# Shaping a minibinder for SsgA

The target was SsgA, a sporulation and cell division protein from Actinomycetes.

Target sequence: MDVFIKGNDRTRQAGATDGRERAVDNNAVHQNQFVYLSGCETPVLSRLTYAPSAPFTVALAFRVEPGEWVEWEFSRDLLITGLHAPAGIGDVRIRPDLSPSDDDVLVIELESPDGYAAVEINKGDVKAFVDATLTRVPLGYESDRLDIDAVITNLTTARP

Starting binder: SVLEYLKEKLSKPENPKELKEALEEVVEELKKEYGERWKELVPIIFYLVKKYHGKPALQNVTFPN

Predicted structure:
């Protein structure tokens, strides 16, 4: 059951950690944690990543098979809002689990043409990650870290 | 230029469905032109979506890899 796998081939995600750690970033935040997927009793390794060079964006990756990862990129604001209230109306939706017996869980819902899945992740882990990103780039200062001209120049002069 | 292309495509949507469609089109064109390096433009895509559609629209921008 590969509800988190997008595109034609899940194996294409295996190298996500190498050249994809938010290129040209010296102060990236990387955090690994185990999460639970809907229908699975065994935890799955996940990775949250933030780079100040992409100041609005976070990445969440899951190891779905040995050496095989899938990754989602979405707004940091979605994660911040989702810590306290339901957030998102699209393919990624985040909400706190408000059940009385388990108020330390955040639910991340993922939707794709191939299916739907819910991810349960420790709220404290998400909070720690968010706090680390805010230390790097406070809210309201995201645009100061984005050099649009440099990004475009680097891409258009260093093509394959 | 790629920046003008992005501005044109991302400024036109008037609702979340049109924005999602525009993002899908943009990603496909960028993959065609830049291959795997298209992801270097993701920060600019987020910036433009915020600029044209406001901060809440960022919650609907997702890119599976």
């Amino acid at each position: 059951m590969d509800v988190f796998i997008k595109g034609n081939d899940r194996t294409r995600q295996a190298g996500a950690t190498d050249g994809r750690e938010r290129a040209v970033d010296n102060n990236a935040v990387h955090q690994n944690q185990f999460v639970y997927l809907s229908g699975c009793e065994t935890p799955v390794l996940s990775r949250l990543t933030y780079a100040p060079s992409a100041p609005f964006t976070v990445a969440l990756a899951f190891r779905v098979e040995p050496g095989e990862w899938v990754e989602w990129e979405f707004s940091r604001d979605l994660l911040i809002t989702g810590l306290h209230a339901p957030a998102g109306i699209g393919d990624v939706r985040i909400r706190p689990d408000l059940s009385p017996s388990d108020d330390d869980v955040l639910v991340i819902e993922l939707e794709s043409p191939d299916g739907y899945a819910a991810v349960e992740i420790n709220k404290g882990d998400v909070k720690a990650f968010v706090d680390a990103t805010l230390t790097r780039v406070p809210l309201g200062y995201e645009s100061d870290r984005l050099d649009i001209d440099a990004v475009i120049t680097n891409l258009t002069t260093a093509r394959p | 230029s790629v920046l003008e292309y992005l501005k044109e495509k991302l400024s036109k949507p008037e609702n979340p469905k049109e924005l999602k469609e525009a993002l899908e089109e943009v990603v496909e064109e960028l993959k065609k032109e830049y291959g795997e390096r298209w992801k270097e433009l993701v920060p600019i895509i987020f910036y433009l979506v915020k600029k044209y559609h406001g901060k809440p629209a960022l919650q609907n921008v997702t890119f599976p890899n």

All structures and effects described here are a model's predictions, plausible but untested by experiment.

## The binder's terminal strand

The first variant changed Pro64 to Lys in the binder's terminal strand, where the proline only grazed the target's Lys6 and Glu71. This variant gained a great deal of predicted affinity and became the reference, the design on which further mutations were made. Lys64 lay against the target's Trp72, hydrogen-bonded to Ser112 and formed a salt bridge with Asp114. Those contacts may have helped, as may removing proline, which fits poorly in strands.

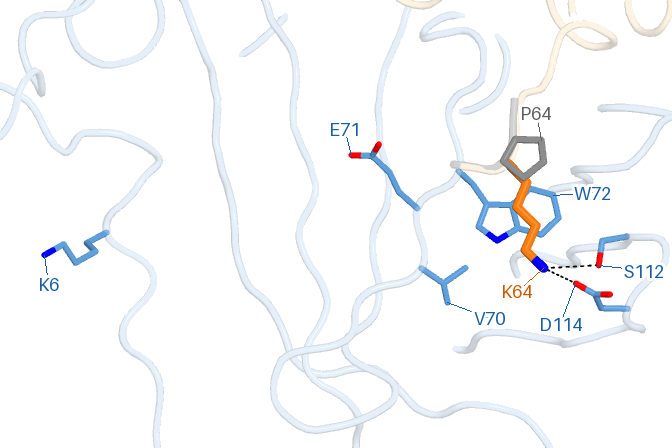
Pro64 to Lys, with the old side chain gray, the new one orange, and target residues including Trp72, Ser112 and Asp114 blue. In every panel, a dashed line is a polar contact in that particular model; the discussion ignores those that don't recur across predictions.

## The third and fourth helices and their neighbors

Val42 to Phe, in the third helix, came with Leu58 to Phe, in the fourth. The valine had brushed the target's Thr57 and Glu73, and the leucine's backbone had hydrogen-bonded to Ser75. With both mutations, the binder was predicted to bind far less tightly. The model found no reliable placement for it, perhaps because one or both rings lacked room.

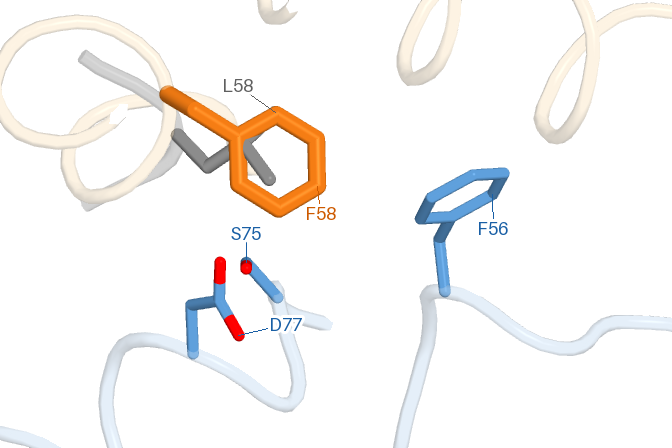
Leu58 to Phe, near the target's Phe56, Ser75 and Asp77.

Next came Phe46 to Trp and Tyr47 to Arg, both in the third helix. Phe46 had rested on the target's Phe56, Thr57, Phe74 and Ser75, and Tyr47 on its Phe56, Leu146 and Ile148. The bottom line was much poorer predicted binding, with no dependable bound structure. A charge in this oily patch could be costly, though the bulkier tryptophan might also be responsible.

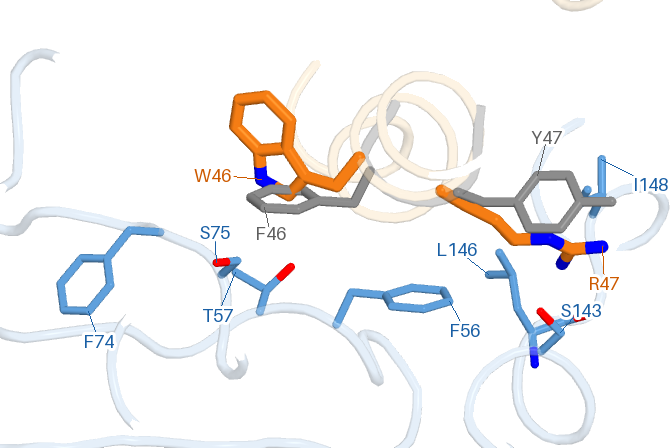
Phe46 to Trp and Tyr47 to Arg, overlaid on the reference pose beside the target's Phe56, Phe74, Leu146 and Ile148.

Tyr47 to Phe, at the same patch, was paired with Gln59 to His. In the fourth helix, the glutamine had touched the target's Leu78 and hydrogen-bonded to its Gly88 backbone. With these in place, the modelled binder engaged the target far worse than the reference did. Its position was uncertain, leaving no contacts to explain the loss.

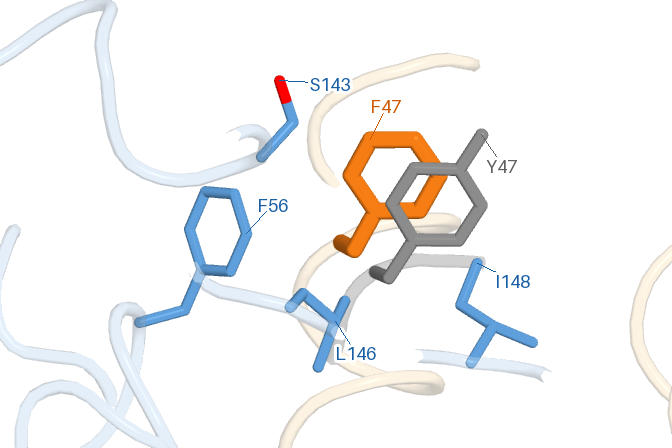
Tyr47 to Phe, among the target's Phe56, Leu146 and Ile148.

Gln59 to Phe replaced the same glutamine, while Phe63 to Asn altered a strand residue whose backbone paired with that of the target's Glu73. This variant lost much of its predicted affinity and could not be placed with confidence. Losing a polar side chain at 59, or a good strand former at 63, may have been the cause.

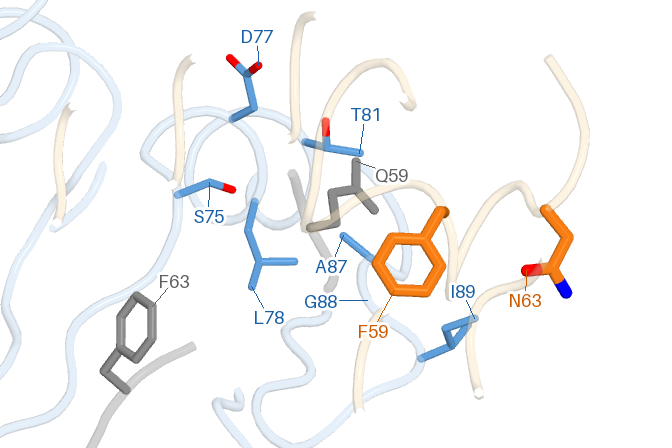
Gln59 to Phe and Phe63 to Asn, overlaid on the reference pose with the target's Asp77, Leu78 and Gly88.

Glu14 to Lys changed a loop residue with no lasting target contact, and Ile44 to Val shortened a third-helix residue nestled against the target's Ile148, Val151 and Ile152. With this pair, the binder was expected to bind about as tightly, and the reference stayed. Lys14 remained free of the target, while Val44 gave up only Ile152, apparently a dispensable contact for this position.

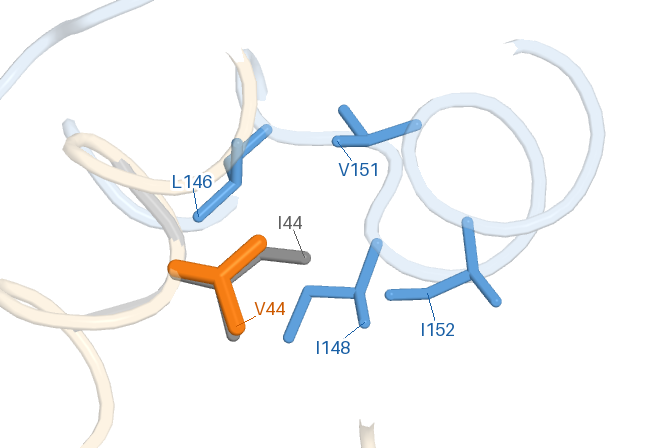
Ile44 to Val, facing the target's Ile148, Val151 and Ile152.

Gln59 to Asn shortened the side chain that reached the target's Leu78 and Gly88. Alongside it, Asn65 to Lys replaced the binder's last residue, which held the target's Glu71 through backbone and side-chain hydrogen bonds. The computed result was poorer binding. Asn59 traded the bond to Gly88 for bonds to the target's Ser75 and Leu78 backbone, while Lys65 kept the backbone pairing but lost the side-chain bond. Either loss could have mattered.

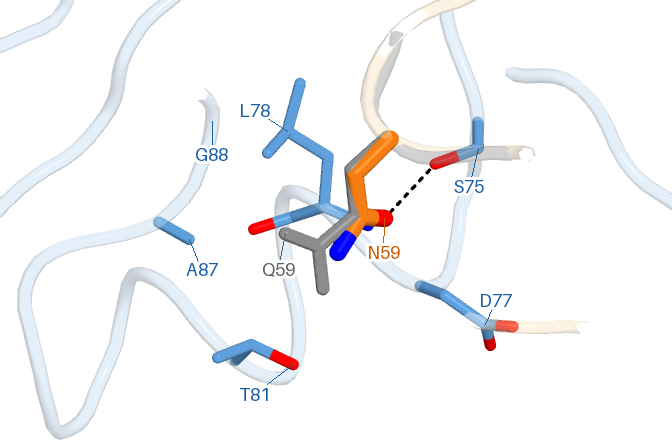
Gln59 to Asn, near the target's Ser75, Leu78 and Gly88.

Val42 to Arg and Gln59 to His revisited the valine that skimmed the target's Thr57 and Glu73 and the glutamine by its Leu78 and Gly88. With both in place, predicted engagement was far better, and this variant became the reference. Arg42 formed a salt bridge with the target's Glu73. His59 hydrogen-bonded to the target's Asp77 and nestled against it, Leu78 and Thr81. Complementing these acidic residues probably helped, although neither mutation was tested alone.

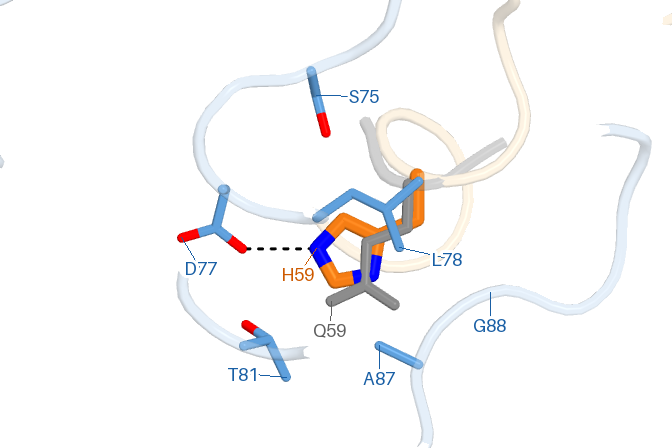
Gln59 to His, beside the target's Asp77, Leu78 and Thr81.

Leu41 to Ile altered a third-helix contact with the target's Leu155, and His59 to Asp replaced the new partner of its Asp77. The variant roughly kept its predicted affinity and was not adopted. Ile41 still touched Leu155, while Asp59 hydrogen-bonded to the target's Ser75 despite sitting near the like charge of Asp77. The histidine's hydrogen bond therefore seemed inessential.

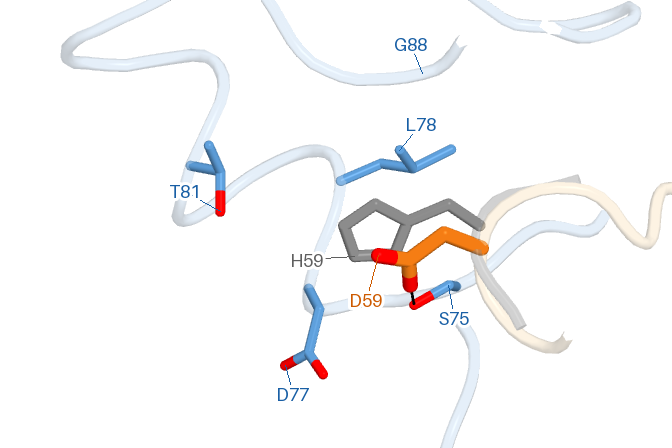
His59 to Asp, near the target's Ser75, Asp77 and Leu78.

Tyr47 to Phe was then made alone, removing the hydroxyl from the ring against the target's Phe56, Leu146 and Ile148. In the model, the binder appeared to bind about as tightly, and tyrosine was retained. Phenylalanine kept the same partners, suggesting that the ring did the work. The earlier loss with Phe47 and His59 together thus seemed to depend on context, possibly the absence of Arg42.

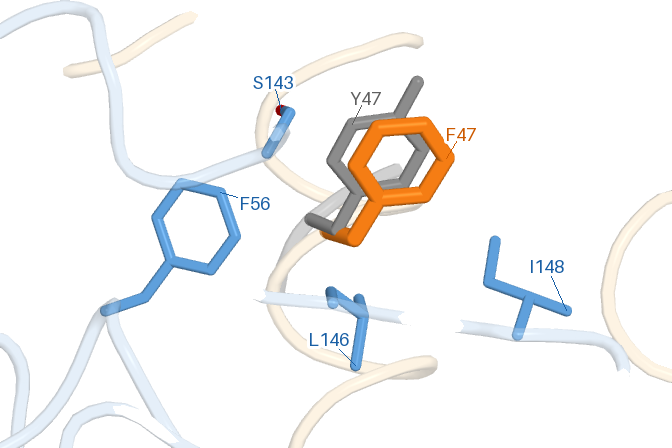
Tyr47 to Phe, with the target's Phe56, Ser143, Leu146 and Ile148.

## Around the target's Trp72 and Ile89

Lys64 to Pro restored the binder's original strand residue. In the current reference, the lysine's only steady contact was with the target's Trp72. The verdict was much poorer predicted binding. Proline touched Trp72 too, so the contacts offered little explanation. Its rigid ring and missing backbone NH may suit this strand poorly, which would account for both results at this position.

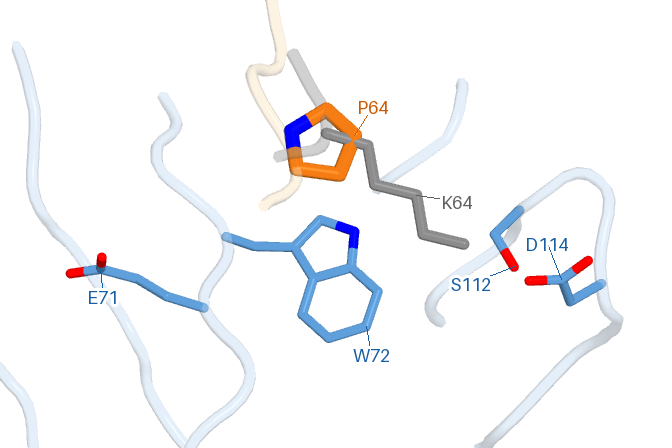
Lys64 to Pro, near the target's Trp72, Ser112 and Asp114.

Lys50 to Tyr changed a third-helix residue lying on the target's Phe56. It came with Asn60 to Val in the fourth helix, where asparagine touched the target's Ile89 and hydrogen-bonded to the backbone of Ile89 and Gly90. With these in place, the target was predicted to be engaged about as well as by the reference, which was kept. Both new side chains preserved the packing, and the lost hydrogen bonds were apparently dispensable or offset.

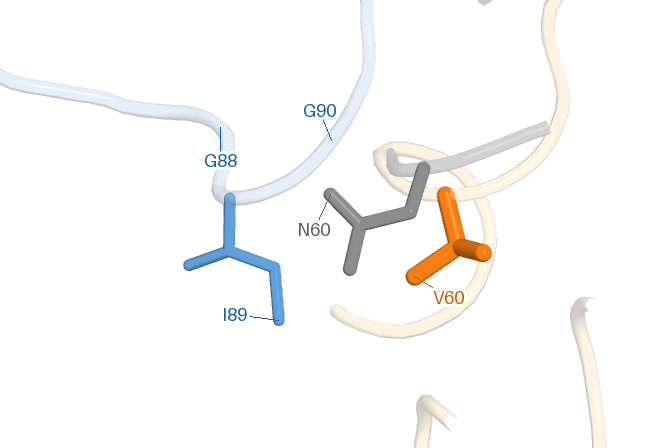
Asn60 to Val, beside the target's Gly88, Ile89 and Gly90.

## Around the target's Leu155

Tyr34 to Lys and Arg37 to Trp, in the second and third helices, replaced residues that leaned on the target's Leu155. The arginine had also hydrogen-bonded to the target's Asn154 backbone. The variant suffered a large loss of predicted affinity and had no trustworthy bound structure. Losing either the tyrosine's ring or the arginine's hydrogen bond might explain this.

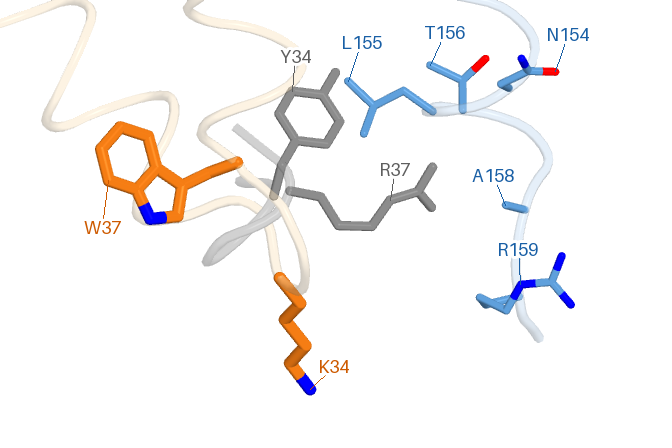
Tyr34 to Lys and Arg37 to Trp, overlaid on the reference pose by the target's Asn154 and Leu155.

Glu40 to Phe and Leu41 to Trp enlarged neighbors in the third helix. The glutamate had scarcely reached the target's Val151 and Leu155, while the leucine sat against Leu155. With the pair, the binder was predicted to bind far less tightly. Both rings met Leu155 and Trp41 reached the target's Ile152, but the binder's Val2 and Ile44 lost touch with Ile152. The added bulk may have disturbed the existing fit.

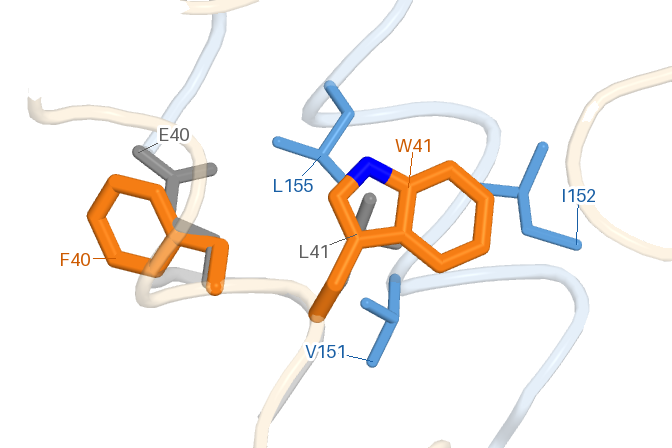
Glu40 to Phe and Leu41 to Trp, facing the target's Val151, Ile152 and Leu155.

Tyr34 to Leu replaced the ring on the target's Leu155, and Lys55 to Asn replaced a fourth-helix residue salt-bridged to its Asp77. The upshot was much poorer computed binding. Each new side chain barely reached its partner, and the binder's His59 also lost its hydrogen bond to Asp77. Shortening probably loosened one or both sites.

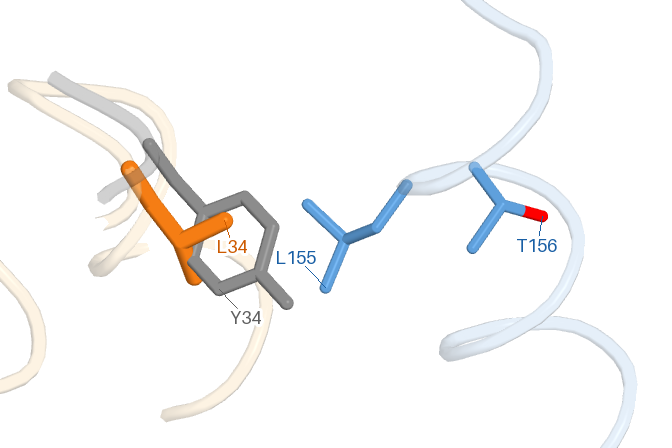
Tyr34 to Leu, near the target's Leu155 and Thr156.

## The first helix and the loop before the strand

Leu6 to Met changed a first-helix residue with no persistent target contact, and Thr62 to Ala trimmed a loop residue touching the target's Trp72 and Val92. With both in place, the target was engaged better in the model, making this the new reference. Met6 stayed off the target and Ala62 kept only Val92, so the contacts did not explain the gain.

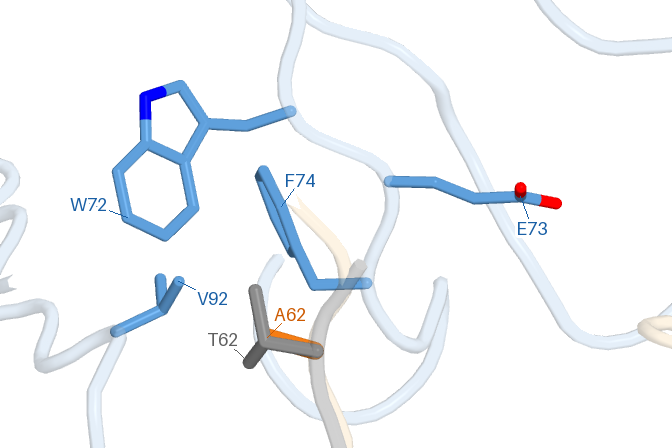
Thr62 to Ala, beside the target's Trp72 and Val92.

## The whole interface

That variant was the best overall, with far better predicted binding than the starting design. It carried Leu6 to Met, Val42 to Arg, Gln59 to His, Thr62 to Ala and Pro64 to Lys.

Final binder: SVLEYMKEKLSKPENPKELKEALEEVVEELKKEYGERWKELRPIIFYLVKKYHGKPALHNVAFKN

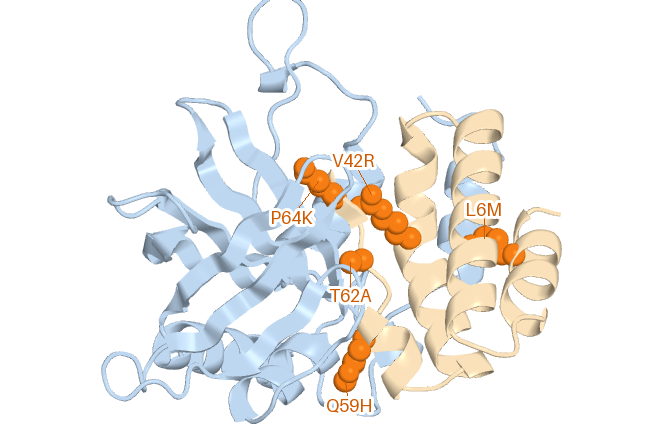
The final complex, with the target pale blue, the binder pale orange and the mutated side chains as orange spheres.

The predictions favored a binder that covers SsgA's hydrophobic surface with snugly fitting side chains. The binder's Val2, Leu3, Tyr34, Leu41 and Ile44 lined the target helix bearing Ile148, Ile152 and Leu155, with Arg37 bonding to its backbone. Binder rings at 46 and 47 covered the adjoining patch, and either tyrosine or phenylalanine served at 47 once Arg42 and His59 were present.

Opposite the target's acidic residues, the model favored basic or hydrogen-bonding partners: the binder's Arg42 for Glu73, and its Lys55 and His59 for Asp77, although aspartate was tolerated at 59. It also favored a terminal strand paired with the backbone of the target's Glu71 and Glu73, with lysine at binder position 64.

The clearest thing to avoid was proline at 64. Paired mutations also argued, less decisively, against bulky rings at binder positions 40 to 42, 58 and 59, a charge at 47, and giving up Tyr34, Arg37, Phe46, Lys55 or Phe63.